# Replacements in a minibinder against a mycobacterial DUF222 protein

The target is a DUF222 domain-containing protein from an unclassified Mycobacterium.

Target sequence: MGITPDLNALLERLRDVAVTDDMSRDDAVAAMTCVMKLRNVIDHLAAMLTGALDRRGVAAAQGQTPRELLMALGCAPSVAERFIRVSGALPALPTLAAHAADGAISGEHVDAIVKGINHIQARAPGPVDEAARFAQVTDLLG

Starting binder sequence: SREAEKKAALMELEAHLAILAAKLQRAKNQGESGLMSPEEAEEKIKQLKEKMREVIREIKRVAAQ

Backbone model:
């Protein structure tokens, strides 16, 4: 894992970014769009690293839960729980992982999708359940 | 197993549908807020709806196997 120097260099460049009072509306919108995409990519990287830490047994070697390890690394409890949940689900969901890696969806949306899929799969799917399952989506398609 | 493969395929399709739904809501918000022109938003919404309908059909096809 030789990624740390690249991450530190990115951090340095981001510290130099200034939000100024003379920034145009269009520039501010474009910058926020970029910031949201960066945030999404970083959240995905954190989920991937959470999986990597788990596969290497880092928390267990220290007598810790994965949640405790991530909190010691600076995560709030709910953020740690999200990274753990997402990291566990993504290997089975390659399409979701690809969209998250591209920064196309937020880490919060990824987590909501994972929770939603778990809820759907816990109900025994069938023809009647299909109609109920699509009710939210049907409204969107409206 | 065949049942496990079917479940995995359905999970993938459900995830894809949820991604498209999130993109659809974002496109609607962008058009309503003026961050995207009405013509751009309308076209993107149309494309996302069509893709969502395709994914729903595929979910139904796989579930019926």
């Amino acid at each position: 894992m030789g990624i740390t120097p690249d991450l530190n260099a990115l951090l340095e460049r981001l510290r130099d970014v200034a939000v100024t009072d003379d920034m145009s509306r269009d520039d501010a919108v474009a910058a926020m769009t970029c910031v949201m995409k960066l945030r999404n990519v970083i959240d995905h990287l954190a989920a991937m690293l959470t999986g990597a830490l788990d596969r290497r047994g880092v928390a267990a070697a220290q007598g810790q839960t994965p949640r405790e390890l991530l909190m010691a690394l600076g995560c709030a409890p709910s953020v740690a729980e999200r990274f753990i949940r997402v990291s566990g689900a993504l290997p089975a969901l390659p399409t979701l992982a690809a969209h998250a890696a591209d920064g196309a969806i937020s880490g919060e949306h990824v987590d909501a999708i994972v929770k939603g899929i778990n809820h759907i799969q816990a109900r025994a799917p069938g023809p009647v359940d299909e109609a109920a399952r699509f009710a939210q989506v049907t409204d969107l398609l409206g | 197993s065949r049942e496990a493969e079917k479940k995995a395929a359905l999970m993938e399709l459900e995830a894809h549908l949820a991604i498209l739904a999130a993109k659809l809501q974002r496109a609607k918000n962008q058009g309503e807020s003026g961050l995207m022109s009405p013509e751009e938003a309308e076209e993107k919404i149309k494309q996302l709806k069509e893709k969502m309908r395709e994914v729903i059909r595929e979910i139904k096809r796989v579930a019926a196997q």

All structures and binding changes described here are computed predictions, not measurements.

## Design 1: G31K

Replacing Gly31 in the binder's first helix with lysine leaves computed binding about the same. Neither residue keeps a steady contact with the target, so the added positive charge appears to have no partner there. The starting binder remains the parent sequence, on which the next replacement is made.

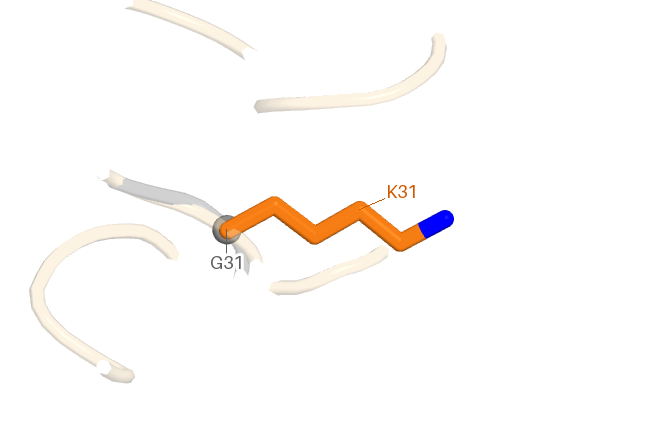
G31K, with no target residue near enough to draw; close-ups show the old side chain in gray, the new one in orange and target residues in blue. Only one of the repeated predictions is pictured each time, with dashes for its possible hydrogen bonds; a bond that most other predictions lack is treated as absent in the text.

## Design 2: A18G

With glycine in place of Ala18 in the first helix, the binder is predicted to bind more tightly. The alanine methyl group rests against target Ile113, whereas glycine only grazes it, and binder Glu14 gains contact with target Ile117. Glycine usually costs a helix some stability, but removing the methyl may let this one settle better against the target. A18G joins the parent sequence.

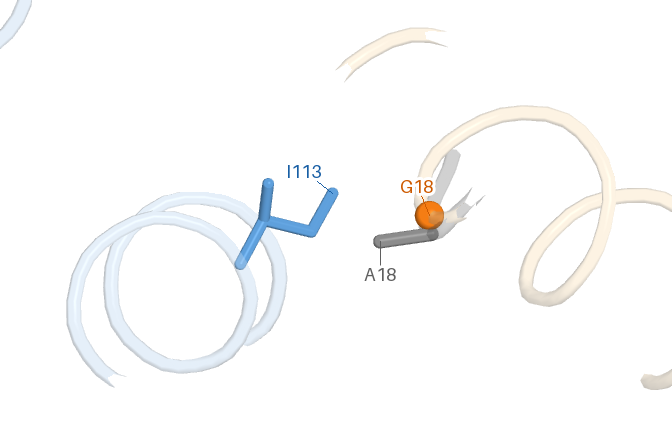
A18G beside target Ile113.

## Design 3: A15L

Leucine replaces Ala15 in the binder's first helix, and computed binding goes down sharply. Alanine lightly touches four hydrophobic target residues: Leu93, Leu96, Ile113 and Ile117. Leucine would suit them chemically, but the variant cannot be placed on the target with confidence, so its contacts are unknown. A likely explanation is that the larger side chain has no room. Ala15 stays.

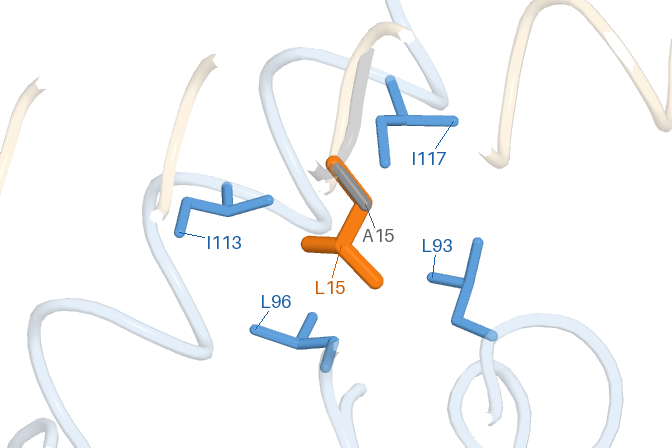
A15L laid onto the parent's pose, with target Leu93, Leu96, Ile113 and Ile117.

## Design 4: K7R

Exchanging Lys7, early in the binder's first helix, for arginine makes little difference to the modelled interface. Lysine lies against target Gln121, while arginine keeps the positive charge but only brushes that residue. The looser contact seems to cost little, and the parent sequence keeps lysine.

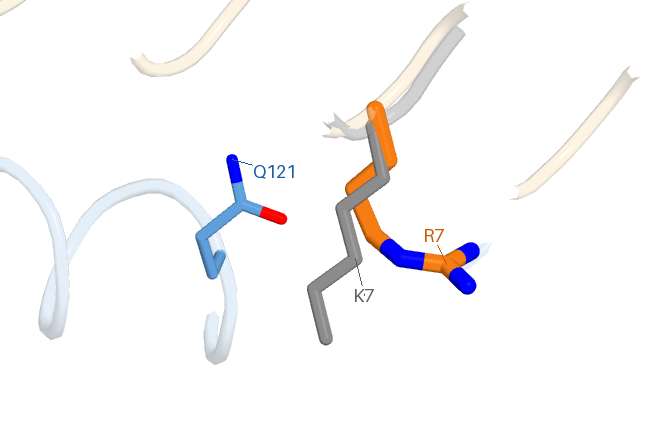
K7R beside target Gln121.

## Design 5: K23Y

The modelled interface improves when tyrosine replaces Lys23 in the binder's first helix. In the parent, lysine scarcely reaches target His99. Tyrosine forms a hydrogen bond to His99 and packs against both it and target Ala104, although binder Glu14 loses its contact with target Ile117. A rigid ring with a polar hydroxyl probably suits this partly polar patch better than a flexible, charged chain does. K23Y is carried forward with A18G.

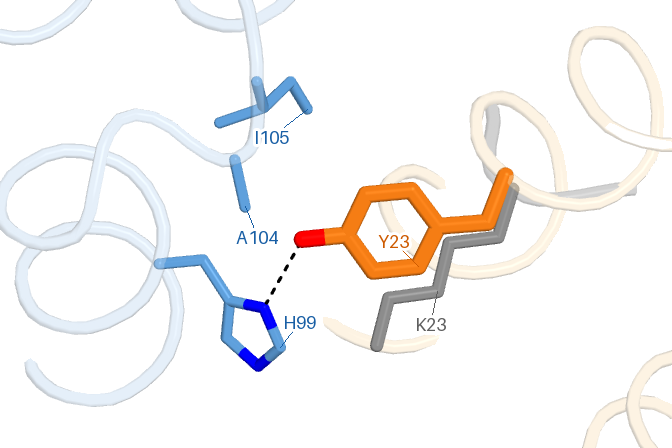
K23Y with target His99, Ala104 and Ile105.

## Design 6: A22V

Valine takes the place of Ala22 in the binder's first helix, and computed binding goes up. Alanine makes only glancing contact with target Ile105 and His109, whereas valine packs against both. Its two extra methyl groups plausibly fill space that alanine leaves empty. In the second helix, binder Lys60 also gains packing against target Glu130. The parent sequence now carries A18G, A22V and K23Y.

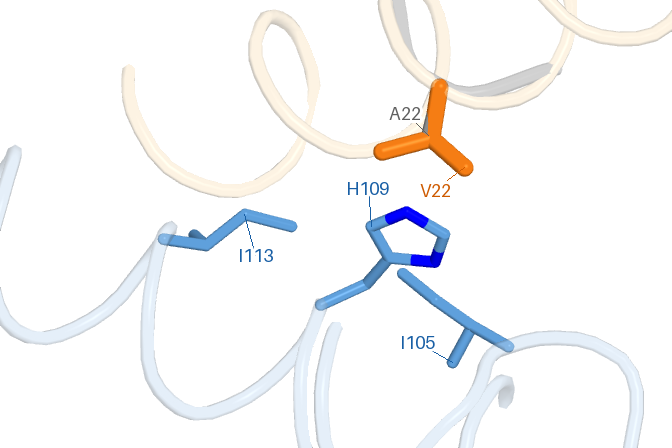
A22V with target Ile105, His109 and Ile113.

## Design 7: A15M

With methionine in place of Ala15, the binder is predicted to bind far more weakly. Methionine trades alanine's light contacts for packing against target Leu93, Thr95 and Leu96. One helical turn away, however, binder Glu12 loses its packing against target Leu93 and Pro94 and a hydrogen bond to Thr95. Even a flexible hydrophobic chain seems too bulky here, making its own contacts at a neighbor's expense. The replacement is dropped.

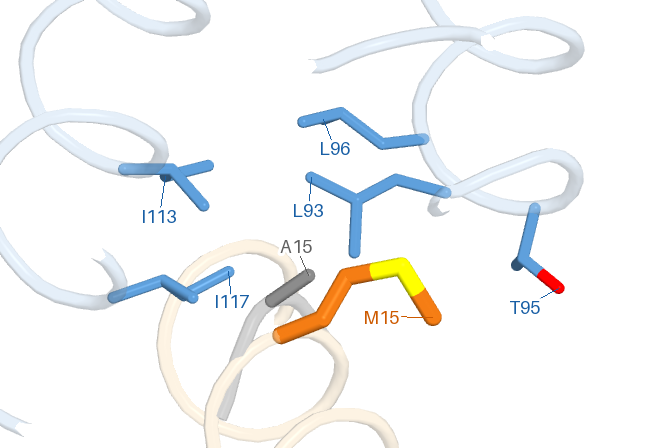
A15M among target Leu93, Thr95, Leu96, Ile113 and Ile117.

## Design 8: K7R

Arginine again replaces binder Lys7, now in a parent containing Val22 and Tyr23, and computed binding holds about level. This time arginine packs against target Gln121 just as lysine does. The two long, basic side chains appear interchangeable here, and Lys7 is retained.

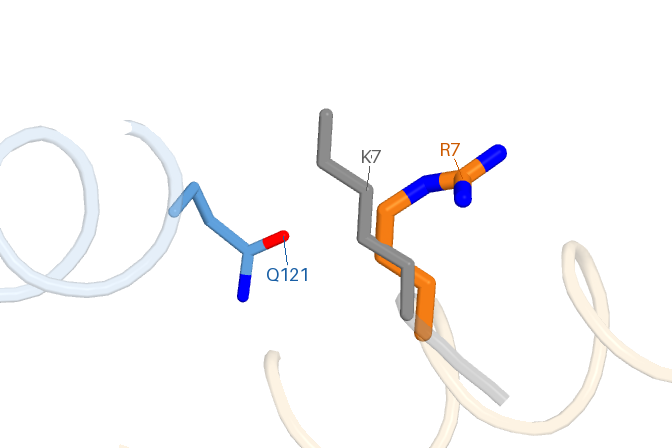
K7R next to target Gln121.

## Design 9: K7Q

Changing binder Lys7 to glutamine has no clear effect on predicted binding. The shorter, neutral side chain gives up the contact with target Gln121 and finds no other steady partner. Together with the arginine designs, this suggests that neither the charge nor the contact contributes much. The parent sequence stands.

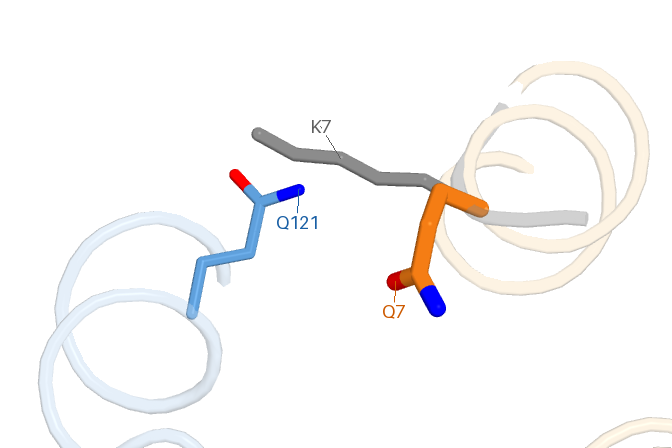
K7Q with target Gln121.

## Design 10: K60M

Methionine replaces Lys60 in the binder's second helix, and the design is predicted to bind about as well as the parent. Lysine forms a salt bridge with target Glu130 and packs against Glu130 and Phe134. Uncharged methionine cannot form that bridge and lies against target Val128 and Asp129 instead.

Binder Leu24, Lys49 and Met52 gain contact with target Phe134 as binder Leu17 loses it, while binder Leu24 and Lys28 let go of target Leu140. These changes may offset one another. K60M is not kept.

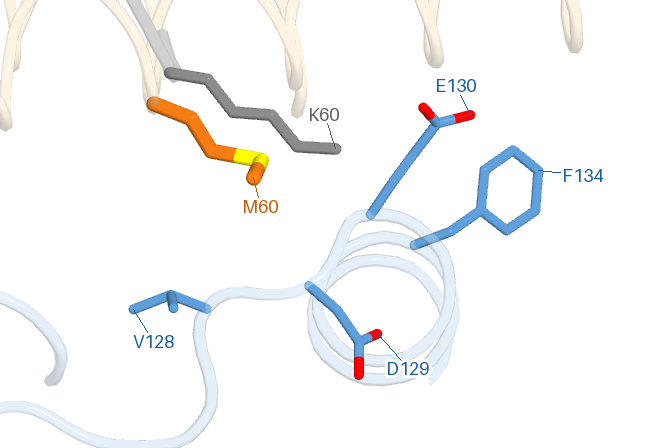
K60M with target Val128, Asp129, Glu130 and Phe134.

## Design 11: K60N

Computed binding stays near the parent's level with asparagine in place of binder Lys60. The short amide exchanges lysine's salt bridge and packing for a hydrogen bond to the backbone of target Val128. Binder Glu14, Leu17 and Ala21 gain contacts with target Ile117, Arg133 and Val137, respectively, but Leu17 leaves target Phe134 and the contacts with target Leu140 are again lost. The salt bridge appears dispensable, though the parent sequence keeps Lys60.

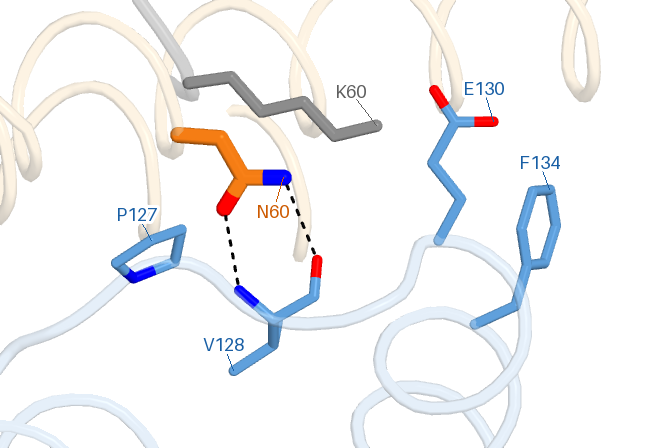
K60N with target Pro127, Val128, Glu130 and Phe134.

## Design 12: L24M

Swapping Leu24 in the binder's first helix for methionine leaves predicted binding essentially unchanged. Leucine rests on target Leu140, whereas the unbranched methionine meets target Phe134. Among other shifts, binder Lys49 moves its packing from target Leu141 to Phe134, and binder Val22 picks up Leu141. One hydrophobic arrangement seems to substitute for another, and Leu24 stays.

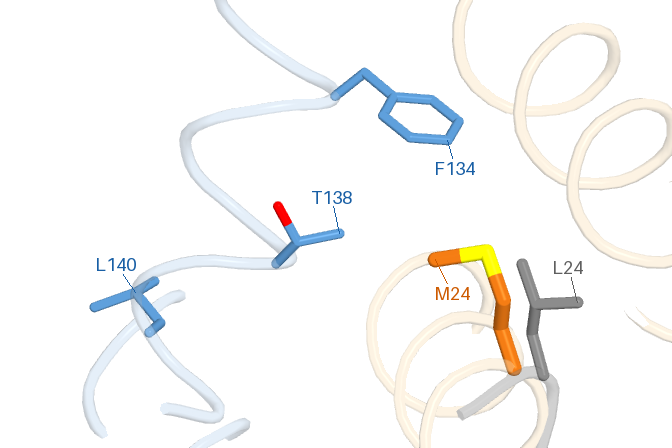
L24M with target Phe134, Thr138 and Leu140.

## Design 13: I59V

Shortening Ile59 in the binder's second helix to valine hardly alters computed binding. Both branched, hydrophobic side chains pack against target Phe134, so isoleucine's extra carbon is apparently not needed to reach the ring. The parent sequence is unchanged.

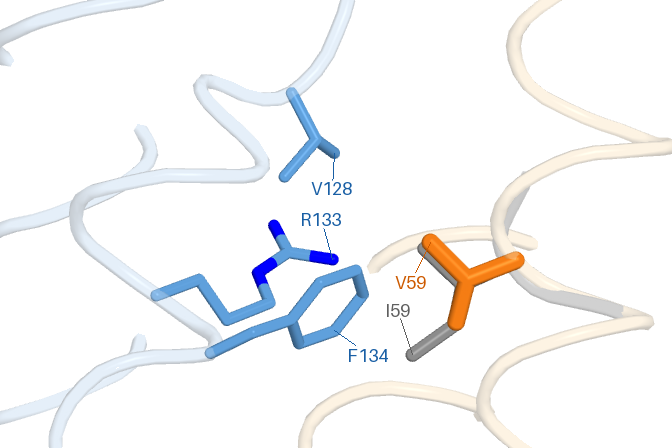
I59V with target Val128, Arg133 and Phe134.

## Design 14: A15R

When arginine replaces binder Ala15, the modelled interface deteriorates severely. Where alanine makes only slight contact, arginine presses against target Leu93, Ile113 and Ile117 and donates a hydrogen bond to the Ile113 backbone. Binder His16 gains contact with target Thr95, but binder Lys7, Met11 and Glu12 lose their packing against target Gln121, Ile117 and Leu93, respectively.

Burying a charge among hydrophobic residues may add a penalty, but size is the likelier common cause, since uncharged leucine and methionine also fare badly. Alanine is retained.

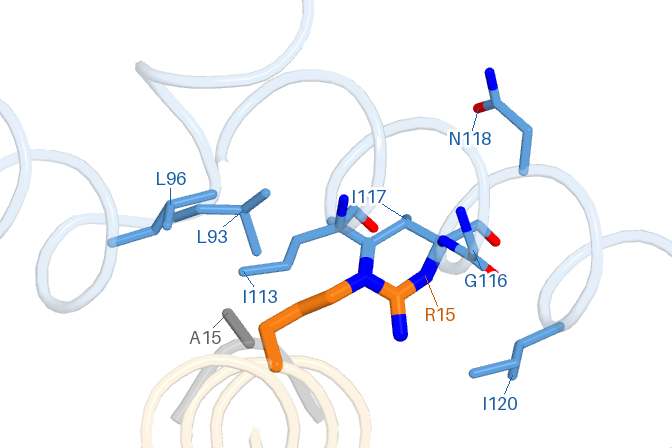
A15R among target residues including Leu93, Leu96, Ile113 and Ile117.

## Design 15: M11Q

Glutamine in place of Met11, in the binder's first helix, gives much the same predicted binding. Methionine contacts target Leu93, Ile117 and Gln121, and glutamine, similar in length but polar, keeps the latter two. Reach may matter more than hydrophobicity at this position. Met11 remains in the parent sequence.

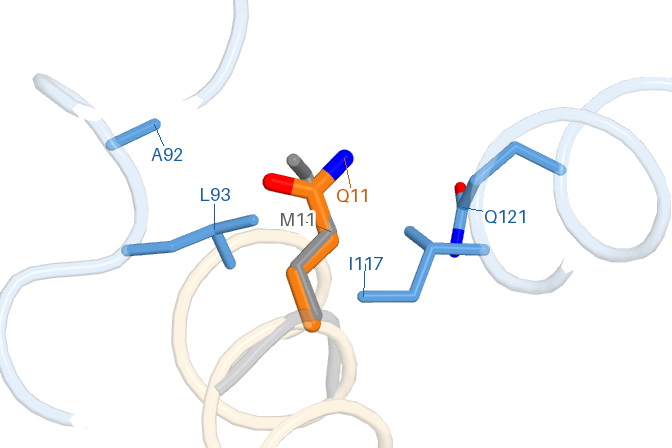
M11Q with target Ala92, Leu93, Ile117 and Gln121.

## Design 16: K49F

Phenylalanine replaces Lys49 in the binder's second helix with no appreciable change in computed binding. Lysine packs against target Leu141 and hydrogen-bonds to its backbone. The aromatic ring cannot make that bond and settles against target Phe134 instead.

Binder Ala21 and Val22 take up contact with Leu141, and binder Met52 with Phe134, while binder Leu17 loses Phe134 and the contacts with target Leu140 disappear. The new packing may simply balance the losses. Lys49 is kept.

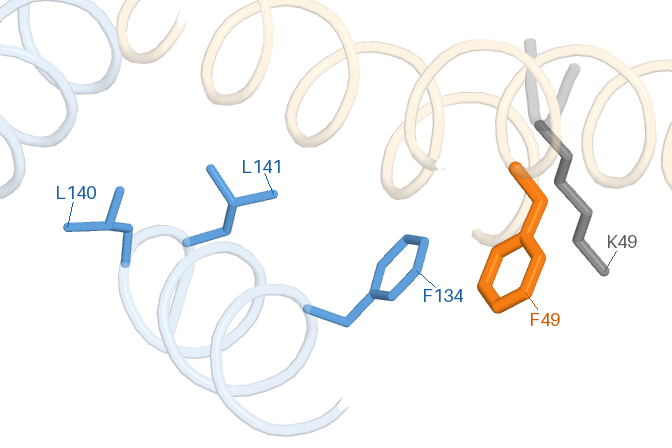
K49F with target Phe134, Leu140 and Leu141.

## Design 17: Q65L

Replacing Gln65, in the loop at the binder's C-terminus, with leucine leaves the modelled interface about as good as before. Neither residue makes lasting contact with the target, so the added hydrophobic surface presumably goes unused. The replacement is not carried forward.

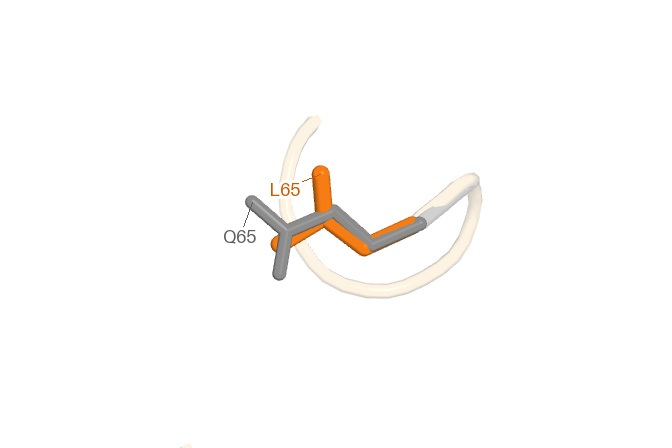
Q65L, with no target residue close enough to be shown.

## Design 18: I19H

Histidine replaces Ile19 in the binder's first helix, and the design is predicted to bind much more weakly. Isoleucine packs against target Thr95, Leu96 and His99, of which histidine retains only His99. Binder Glu14 and Ala15 gain some packing, but binder Glu12, Leu17 and Leu24 lose theirs against target Leu93, Phe134 and Leu140, respectively. A flat, polar ring probably fits poorly where a branched hydrocarbon sits, disturbing contacts along the helix. Ile19 stays.

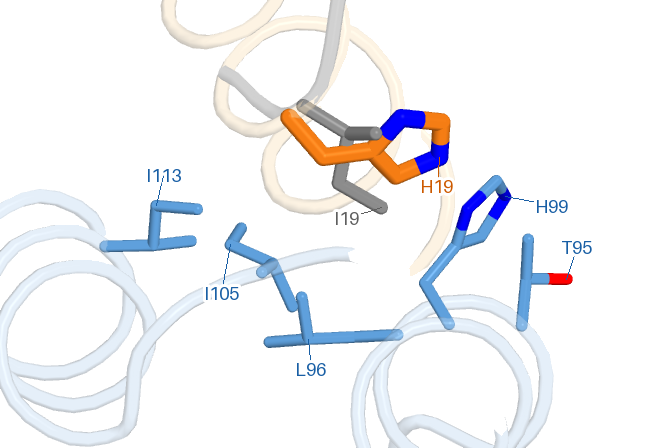
I19H among target Thr95, Leu96, His99, Ile105 and Ile113.

## Design 19: L10M

With methionine in place of Leu10 in the binder's first helix, computed binding barely moves. Both side chains only skim target Arg133, which suggests a peripheral position where one hydrophobic residue serves as well as the other. The parent sequence keeps Leu10.

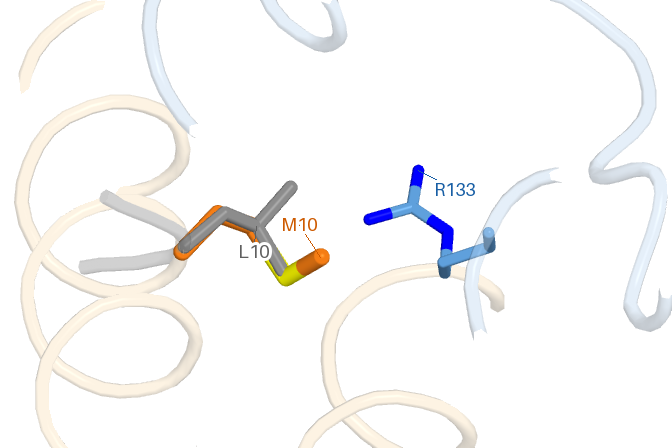
L10M beside target Arg133.

## The combined design: A18G, A22V and K23Y

The best design overall is Design 6, which carries A18G, A22V and K23Y. It is predicted to bind far more tightly than the starting binder, and its interface is modelled with confidence.

Final binder sequence: SREAEKKAALMELEAHLGILAVYLQRAKNQGESGLMSPEEAEEKIKQLKEKMREVIREIKRVAAQ

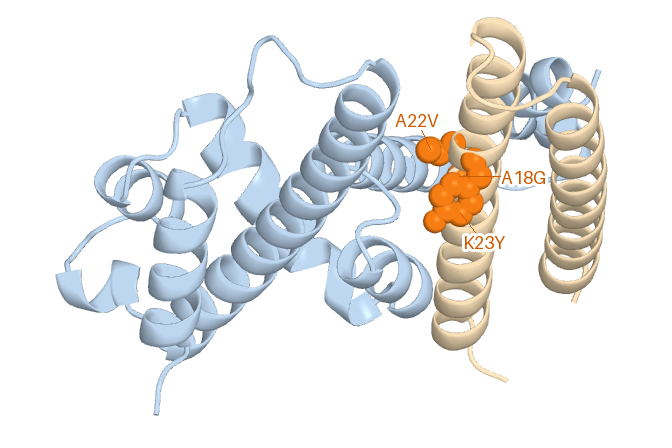
The whole final complex, with the target in pale blue, the binder in pale orange and the side chains that differ from the start as orange spheres.

## What this target wants from a binder

The predictions favor a close match of side-chain size along the middle of the binder's first helix. They prefer very small residues facing target Ile113 and its neighbors: alanine at binder position 15 and glycine at 18. Branched hydrophobic residues suit the next turn, with Ile19 against target Thr95, Leu96 and His99, and Val22 against target Ile105 and His109. At position 23, tyrosine supplies both packing and a hydrogen bond to target His99.

Around this core, binder Glu12 hydrogen-bonds to target Thr95, binder Glu14 forms a salt bridge with target Arg133, and binder Arg26 and Lys28 bond to the target backbone at Ala104 and Leu140. Binder Leu17, Met52 and Ile56 cover the hydrophobic patch formed by target Phe134, Val137 and Leu141. None of these binder residues is replaced here, so their individual importance is untested. Binder positions 7, 10, 11, 24, 31, 49, 59, 60 and 65 tolerate the replacements tried, without a clear predicted gain.

The predictions argue most strongly against bulk at position 15, whether hydrophobic or charged, and against histidine at position 19. They favor adding volume at positions 22 and 23, where there appears to be space to fill, while keeping 15 and 18 small.